The target is a GYD family protein: MKTFILLTKLSADTARQIKDRAKLGRNWLEQVKEKCPEVKFVAHYALLGEYDFLDIYEAPDEETAAKVSMISLANGAFQAQSLIAIPYKRFLELTDEISKQGMIV

The starting binder is a nanobody (VHH), numbered sequentially along its chain: QLQLVESGGGLVQAGGSLRLSCTASGRVLGMGWFRQGPGKEREFVALISGRGGNTYYADSVKGRFTISRDNAKNTLYLQMNSLKSEDTAVYYCAAVESGRGRPGAETYWGKGTRVTVSS

Predicted complex (target, then binder):
């Protein structure tokens, strides 16, 4: 299982209709649960800035993350970028492995 | 940047058929079709996952439209049968890509192709 951070930018029309945002979020979540049952949701935040939502979820691969992003597009998103995330402790372990295996002169 | 080029739009009589194509300039993980009718918001039509061939359709097009892709050509197709006047719209290709030196997946839109269904 991999961790993904989804950044969502709603279309201008959808973003202006604040009542529809709650219904949109529920519809989105229901579709992801139905079509991507392997996805585990971790957190959901409304953002103040360029993006409108941040979602943290776990999924087995990038193909599943692409399905989540496509469902977001079907539900009023104009952009739906998913970032692959590594726990910071795990990131440090990887940097130690590279230092020991790589071009240590 | 990933580029998406739609083609195949045109004028067709109600009950007729039309096939849309969308060619991606690079590797994509998922693709879909959306449309925007006169005075309406852009709406979902169909999507297909990358390699798995899983497809999803809007209720309004189920049984009439078929989404497919040719991975060797990086091309997405929409076969539209039994066309109705309410299918008149600009049809947009959308795609999600990964592995191009950026983390995760990002979404891209084509410029659209016009479909007009006349009675």
């Amino acid at each position: 299982m991999k961790t993904f951070i989804l950044l969502t930018k709603l279309s201008a029309d959808t973003a202006r209709q604040i009542k529809d945002r709650a219904k949109l979020g529920r519809n989105w979540l229901e579709q992801v649960k139905e079509k991507c049952p392997e996805v585990k949701f971790v957190a959901h935040y409304a953002l103040l800035g360029e993006y409108d939502f941040l979602d943290i979820y776990e999924a087995p691969d990038e193909e599943t993350a692409a399905k989540v992003s496509m469902i977001s597009l079907a539900n009023g998103a104009f952009q739906a970028q998913s970032l692959i995330a590594i726990p910071y402790k795990r990131f440090l372990e990887l940097t130690d492995e590279i230092s020991k295996q790589g071009m240590i002169v | 940047q990933l580029q998406l080029v739609e083609s195949g739009g045109g004028l067709v009589q109600a009950g007729g058929s039309l096939r849309l194509s969308c060619t991606a300039s690079g590797r994509v993980l998922g693709m879909g079709w959306f449309r925007q009718g006169p005075g309406k918001e852009r709406e979902f039509v169909a999507l297909i996952s990358g390699r798995g061939g899983n497809t999803y359709y809007a209720d309004s097009v189920k049984g009439r439209f078929t989404i497919s892709r040719d991975n060797a050509k990086n091309t997405l197709y929409l076969q539209m049968n039994s066309l109705k006047s309410e299918d008149t719209a600009v049809y947009y290709c959308a795609a999600v890509e990964s592995g191009r030196g950026r983390p995760g997946a990002e979404t891209y839109w084509g410029k659209g192709t016009r479909v007009t269904v006349s009675s």

All structures and binding effects described here are computed predictions, not measurements.

## Candidate 1: Asn54Gly and Tyr56Phe

In and beside the binder's CDR2 loop, Asn54 grazes target Lys67 and Tyr56 rests against target Lys35. With both substituted, predicted binding is essentially unchanged, so the starting design remains the running best. Gly54 makes no lasting contact, while Phe56 still meets Lys35, suggesting that the ring can maintain this contact without its hydroxyl.

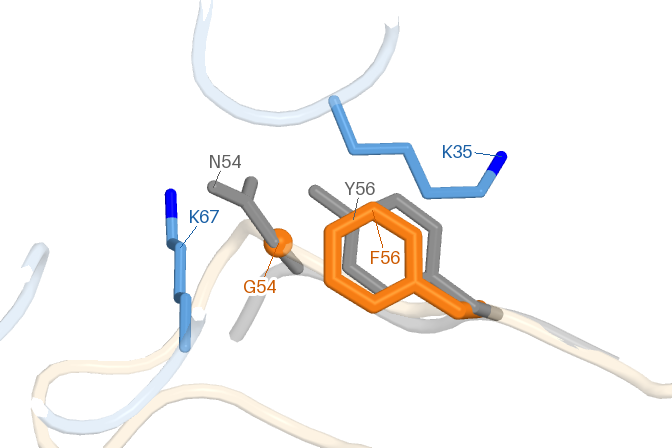
Tyr56Phe and Asn54Gly are shown with target Lys35 and Lys67, with old side chains in gray, new ones in orange and target residues in blue. Here and below, any dashes link polar atoms that lie close in one sampled model; the discussion ignores those that don't recur across predictions.

## Candidate 2: Gly30Asp and Glu106Gln

Gly30, in CDR1, lightly touches Ala66 and Met70 on a target helix. Glu106, in CDR3, lies against Gln81 on a target strand. Predicted binding is improved, and both substitutions enter the running best.

Asp30 packs against Ala66, although it brings a negative charge near target Glu63. Gln106 keeps the Gln81 contact, and binder Thr107 gains a backbone-to-backbone hydrogen bond with target Ala80. Fuller helix packing or better strand pairing could explain the gain, but neither substitution can be credited alone.

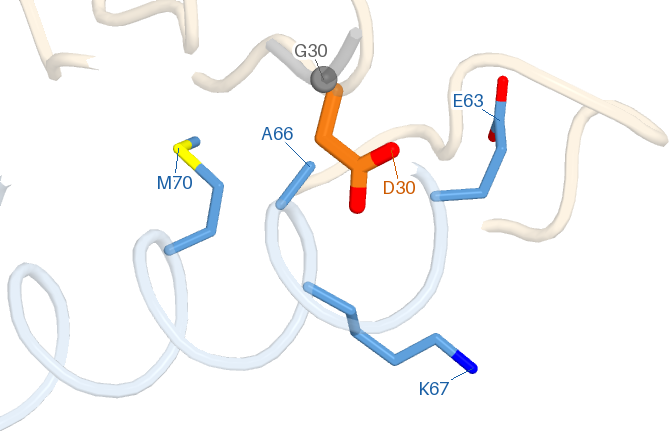
Gly30Asp is shown with target Glu63, Ala66, Lys67 and Met70.

## Candidate 3: Leu29Tyr

Binder Leu29 sits against Glu62 and Ala66 on the target helix. Tyrosine here reduces predicted binding and is not kept. Tyr29 retains both contacts and adds target Glu63, while binder Asp30 reaches target Lys67. However, binder Trp109 loses its packing against target Phe78. The larger ring may shift the binder, gaining contact locally at a cost elsewhere.

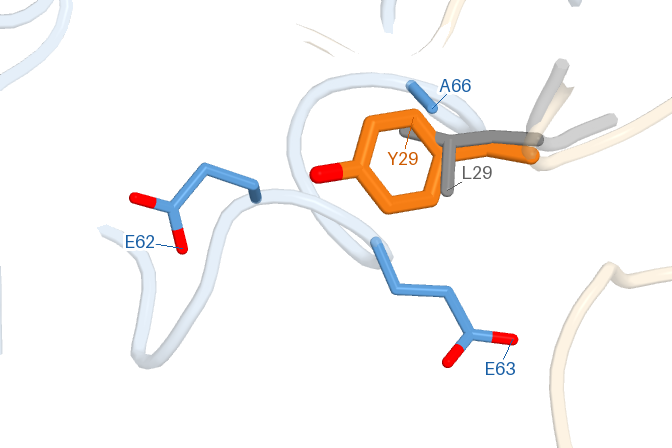
Leu29Tyr is shown with target Glu62, Glu63 and Ala66.

## Candidate 4: Gln106Phe

An aromatic ring replaces the binder glutamine that lies against target Gln81. Predicted binding is sharply reduced, and the running best keeps Gln106. No reliable bound arrangement emerges, so the new contacts are unknown. A rigid, nonpolar ring may fit poorly where a flexible, polar side chain can follow the target strand.

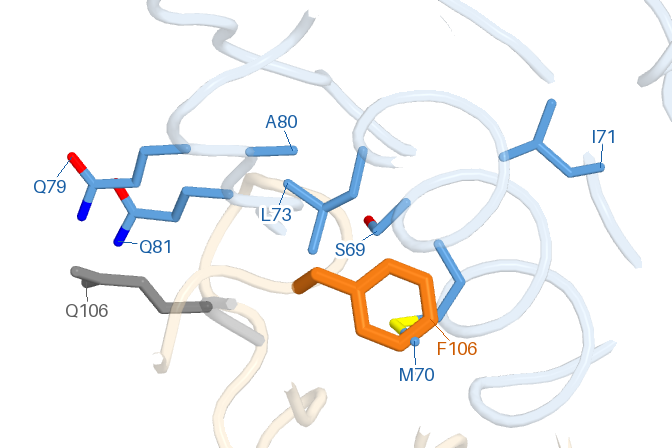
Gln106Phe is overlaid on the earlier design's pose, with target residues including Leu73, Gln79, Ala80 and Gln81.

## Candidate 5: Asp30Trp and Thr107Tyr

Binder Asp30 touches target Ala66, close to Glu63. Thr107, in CDR3, nestles against target Ser69, Leu73 and Ala80, and hydrogen-bonds to the Ala80 backbone through both its own backbone and its hydroxyl. The pair greatly reduces predicted binding and is dropped. The binder cannot be placed with confidence. Tyrosine probably cannot reproduce threonine's short-range hydrogen bond, though crowding by Trp30 could also be responsible.

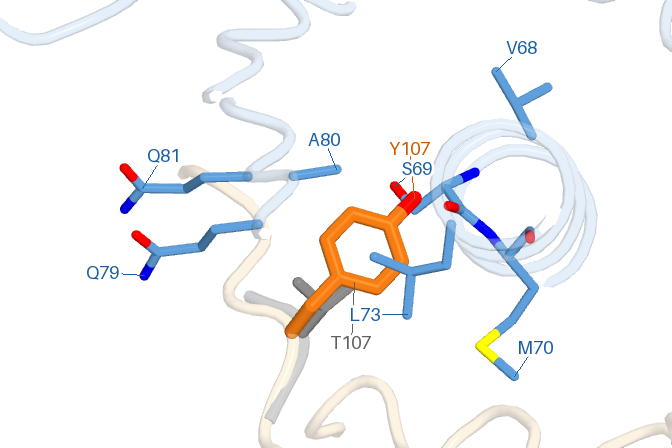
Thr107Tyr is overlaid on the earlier design's pose, with target residues including Ser69, Leu73 and Ala80.

## Candidate 6: Ala105Leu

Ala105, in CDR3, forms a backbone-to-backbone hydrogen bond with target Ser82. With leucine, predicted binding is improved, and this becomes the running best. Leu105 preserves the bond and adds packing against target Ala65 and Ser82, while binder Tyr56 trades target Lys35 for Lys67. The longer hydrophobic side chain probably fills space between the target's helix and strand without disturbing the backbone pairing.

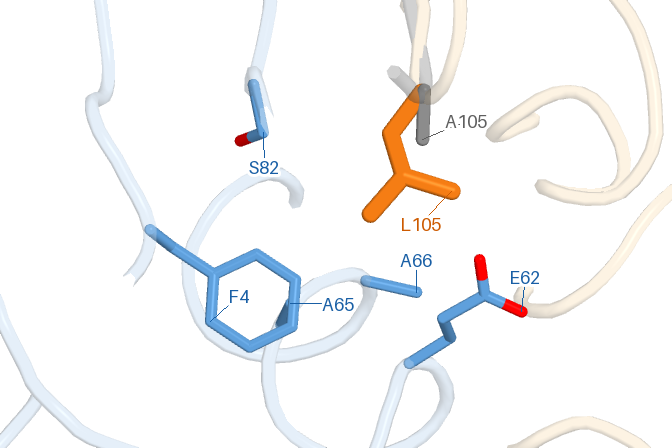
Ala105Leu is shown with target Phe4, Glu62, Ala65, Ala66 and Ser82.

## Candidate 7: Ser49Thr and Gly99Met

Ser49, in CDR2, just brushes target Glu63, and Gly99, in CDR3, has no stable contact. Predicted binding stays about the same, and the running best stands. Thr49 does not engage the target, but Met99 packs against target Glu62 and Ile84, and binder Arg51 gains a salt bridge with target Asp61. These extra contacts bring no evident benefit, perhaps because ordering flexible side chains has its own cost.

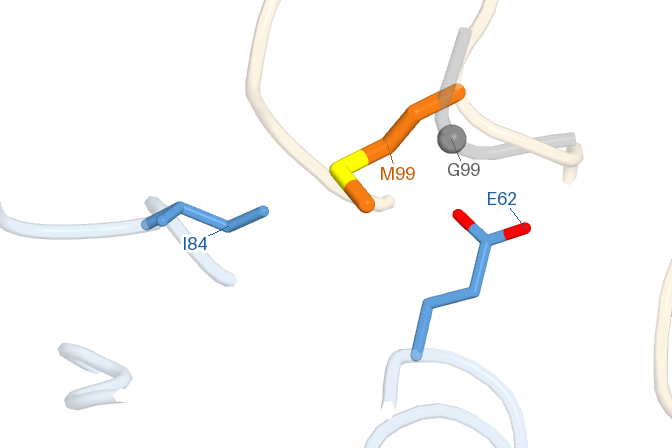
Gly99Met is shown with target Glu62 and Ile84.

## Candidate 8: Asn54Ser

In the running best, binder Asn54 has no persistent partner on the target. Serine leaves predicted binding effectively unchanged and is not carried forward. Ser54 finds no partner either. As with glycine earlier, the position seems too peripheral for a smaller residue to matter.

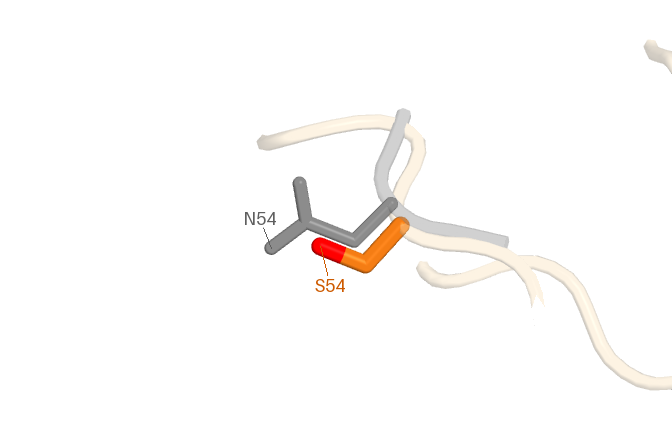
Asn54Ser is shown with no target residue near enough to draw.

## Candidate 9: Gly99Tyr and Gln106Val

Within CDR3, Gly99 lacks a steady contact and Gln106 leans on target Gln81. Predicted binding is strongly reduced, so neither substitution is kept. Tyr99 gains no lasting contact, and Val106 only skims target Ala80 and Gln81. Short, branched valine may lack the reach and polarity of glutamine, although a contribution from Tyr99 cannot be excluded.

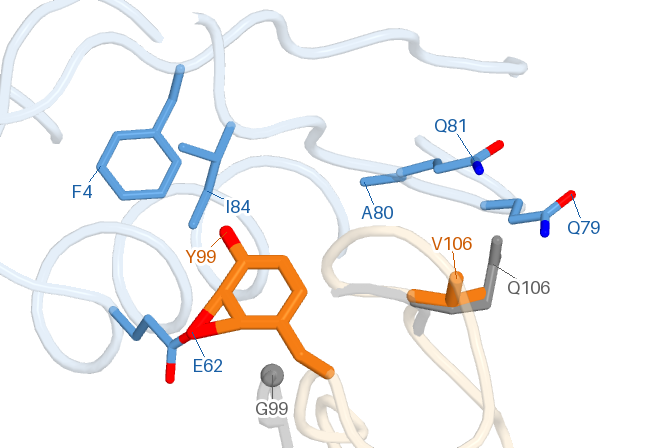
Gln106Val and Gly99Tyr are shown with target residues including Glu62, Ala80, Gln81 and Ile84.

## Candidate 10: Gly50Leu and Pro103Gly

The backbone of Gly50, in CDR2, hydrogen-bonds to target Glu63. Pro103, in CDR3, makes glancing contact with target Gln81 and Ser82. Together the substitutions improve predicted binding and join the running best.

Leu50 packs against Glu63 in place of the hydrogen bond, and both the Gly103 backbone and binder Gln106 now hydrogen-bond to Gln81. Binder Leu105 exchanges target Ala65 for Phe4, and binder Glu41 comes near the like-charged target Asp13. Removing proline's ring may let CDR3 settle against the strand, but the new leucine packing could matter as much.

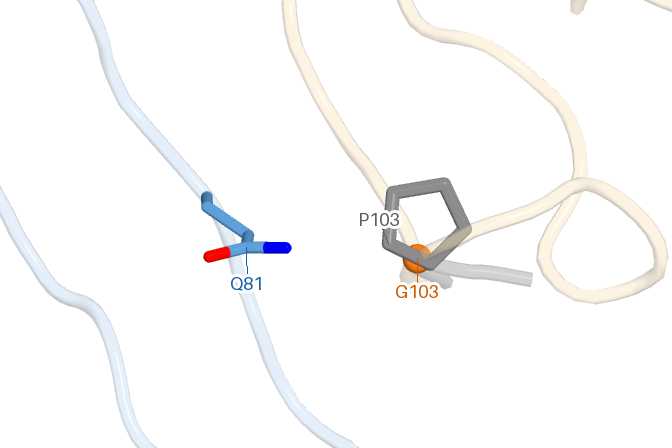
Pro103Gly is shown with target Gln81.

## Candidate 11: Tyr56Lys and Ala94Gly

Binder Tyr56 now rests on target Lys35 and hydrogen-bonds to Lys67. Ala94, at the base of CDR3, grazes target Met70 and Leu73. Predicted binding is about unchanged, and the pair is set aside.

Lys56 only brushes target Gln31 and Lys35, and Gly94 stays marginally in touch with Met70. Binder Phe34, Gly99 and Leu105 gain contacts with target Met70, Glu62 and Ala65, respectively. Meanwhile, binder Arg51 loses its packing against target Glu63, and Gly103 its bond to target Gln81. The gains and losses may cancel.

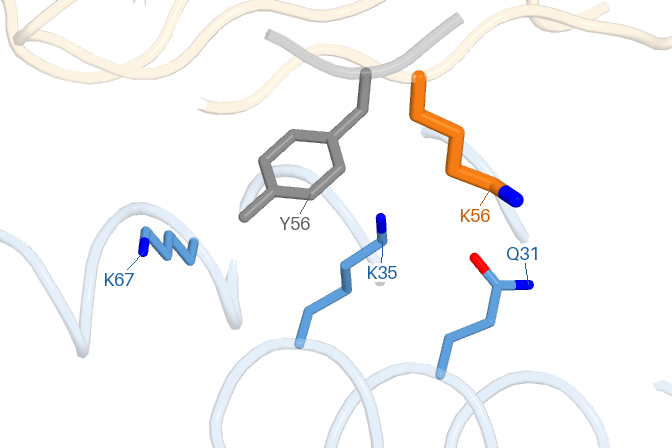
Tyr56Lys is shown with target Gln31, Lys35 and Lys67.

## Candidate 12: Leu50Tyr and Thr107Trp

Binder Leu50 contacts target Glu63, while Thr107 sits against target Leu73 and Ala80 and bonds to the latter's backbone. Predicted binding is greatly reduced, and the running best is retained. There is no trustworthy pose to inspect. Tryptophan is plausibly too large for threonine's place between helix and strand, though the effect of Tyr50 cannot be separated.

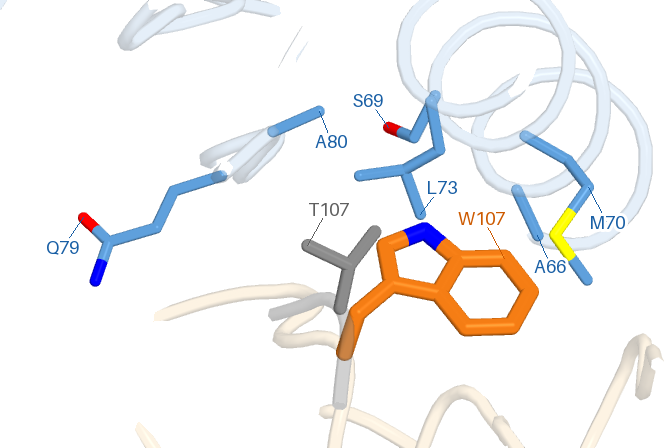
Thr107Trp is shown with target residues including Ser69, Met70, Leu73 and Ala80.

## Candidate 13: Arg51Tyr and Gly103Ser

Arg51, in CDR2, packs against target Glu63 and forms a salt bridge with it. The backbone of binder Gly103 bonds to target Gln81. This candidate leaves predicted binding largely unchanged and is not adopted.

Tyr51 scarcely reaches Glu63, while Ser103 preserves the backbone bond. Binder Gln106 switches its hydrogen bond from Gln81 to the target Ala80 backbone, and binder Glu41 is no longer close to target Asp13. The salt bridge appears dispensable, or else these adjustments compensate for it.

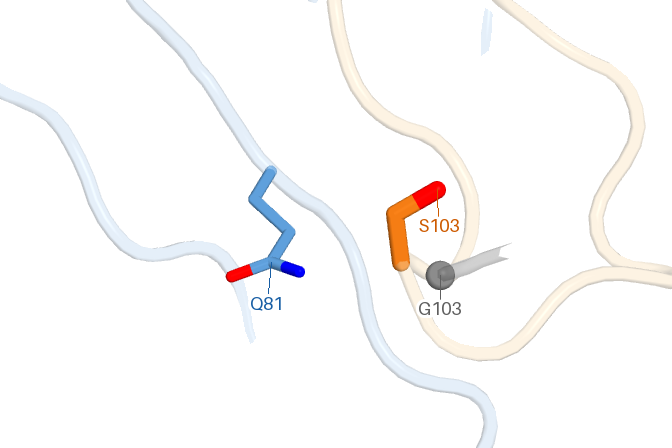
Gly103Ser is shown with target Gln81.

## Candidate 14: Asp30Tyr and Gly32Val

Both binder positions face the target helix, where Asp30 meets Ala66 and Gly32 lightly touches Met70. A large reduction in predicted binding follows, and both substitutions are discarded. The modelled complex is too uncertain to assign contacts. Added bulk at either position may hold the binder away from the helix.

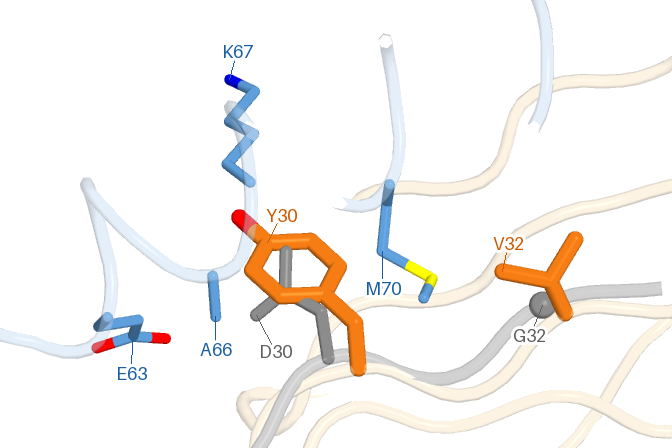
Asp30Tyr and Gly32Val are shown with target Glu63, Ala66, Lys67 and Met70.

## Candidate 15: Ser49Thr and Ser98Arg

Binder Ser49 has no stable contact at this stage, and Ser98, in CDR3, just reaches target Glu62. Predicted binding is improved, making this the running best.

Thr49 still has no steady partner, and Arg98 only grazes Glu62. Binder Leu105 returns to target Ala65, leaving Phe4 and Glu62, and binder Gln106 loses its hydrogen bond to target Gln81. These contacts do not explain the gain. Arginine may be attracted to the acidic start of the helix, but no salt bridge appears, and Thr49's earlier showing in a different pair does not rule out a role here.

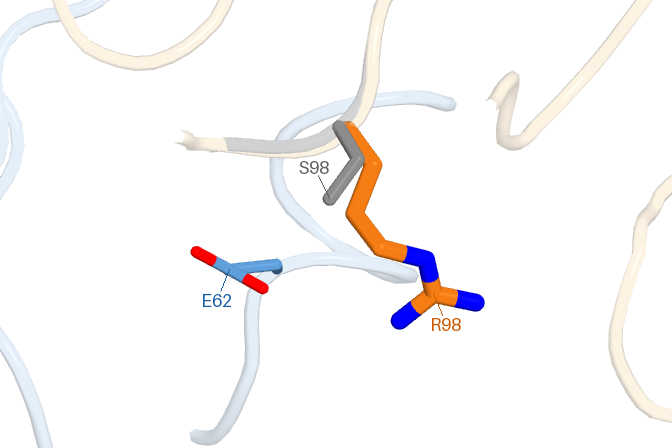
Ser98Arg is shown with target Glu62.

## Candidate 16: Tyr56Arg and Thr107Ile

Binder Tyr56 lies against target Lys35, and Thr107 holds its contacts with target Leu73 and Ala80. With these substitutions predicted binding is sharply reduced, and the running best stays. No dependable pose is found. Isoleucine branches like threonine but is larger and lacks the hydroxyl that bonds to Ala80. Repulsion between Arg56 and nearby target lysines could also contribute.

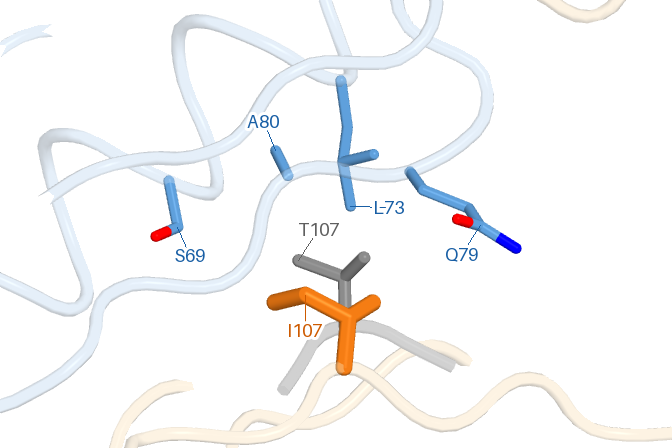
Thr107Ile is shown with target Ser69, Leu73, Gln79 and Ala80.

## Candidate 17: Arg51Tyr and Thr107Ile

Here the replacement of binder Thr107, beside target Leu73 and Ala80, accompanies that of Arg51, which touches target Glu63. Predicted binding is greatly reduced, and neither is kept. The binder's placement is again uncertain. Because Arg51Tyr is tolerated in candidate 13 and both Thr107Ile candidates fare poorly, isoleucine is the likelier cause, although it is not tested alone.

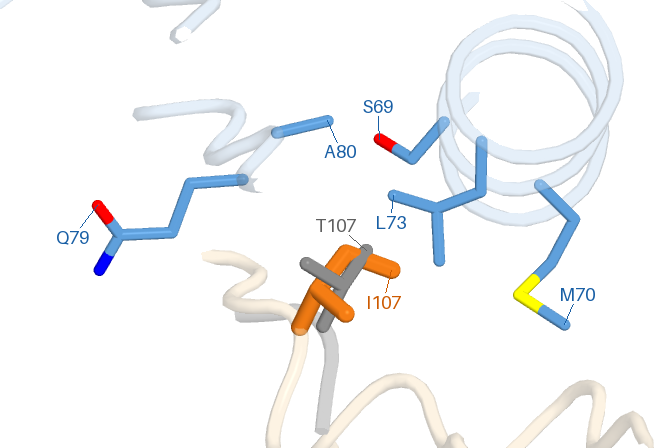
Thr107Ile is shown with target Ser69, Met70, Leu73, Gln79 and Ala80.

## Candidate 18: Thr107Ser

This substitution removes a methyl group from binder Thr107, which packs against target Leu73 and Ala80 and hydrogen-bonds to the Ala80 backbone. Predicted binding is reduced, so threonine stays. Ser107 keeps the same partners and hydrogen bonds, so the contacts alone do not account for the loss. The methyl probably tightens the fit or helps hold the residue in an extended conformation.

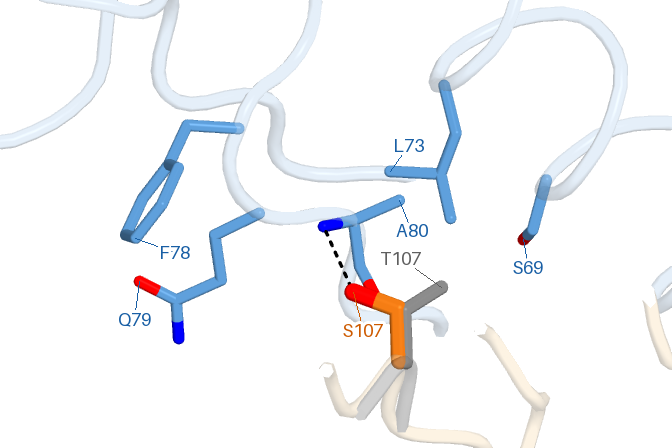
Thr107Ser is shown with target Ser69, Leu73, Phe78, Gln79 and Ala80.

## The overall best design

Candidate 15 is the overall best: QLQLVESGGGLVQAGGSLRLSCTASGRVLDMGWFRQGPGKEREFVALITLRGGNTYYADSVKGRFTISRDNAKNTLYLQMNSLKSEDTAVYYCAAVERGRGRGGLQTYWGKGTRVTVSS

It carries Gly30Asp, Ser49Thr, Gly50Leu, Ser98Arg, Pro103Gly, Ala105Leu and Glu106Gln. Its predicted binding is greatly improved over the start, and its interface is modelled with moderate confidence.

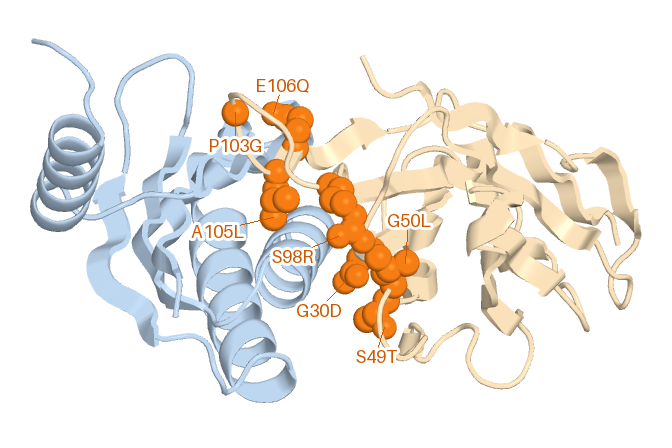
The whole final complex is shown with the target in pale blue, the binder in pale orange and side chains that differ from the start as orange spheres.

## What this target wants from a binder

The predictions favor a binder that pairs with the target strand from Phe78 to Ser82 while covering the neighboring helix. Binder Leu105, Thr107 and Trp109 hydrogen-bond to the backbones of target Ser82, Ala80 and Phe78, respectively. Position 105 does better with leucine's hydrophobic reach than with alanine, and 106 appears to suit flexible, polar glutamine. At 107, threonine's combination of small size, hydroxyl and methyl is favored.

On the helix, binder Leu29, Asp30 and Val96 cover target Ala66, Leu47 and Val96 meet target Met70, and Phe34, Phe44 and Trp109 cover the patch formed by target Leu73 and Ala74. This packing is mostly hydrophobic, though among these positions only 29 and 30 are tested. Leu50 with Gly103, and Thr49 with Arg98, are favored as pairs, while binder positions 51, 54 and 56 tolerate some variation.

The predictions disfavor tyrosine at 29, phenylalanine at 106 and serine at 107. On the less direct evidence of paired substitutions, they also argue against valine at 106, added bulk at 30 and 32, and larger side chains at 107.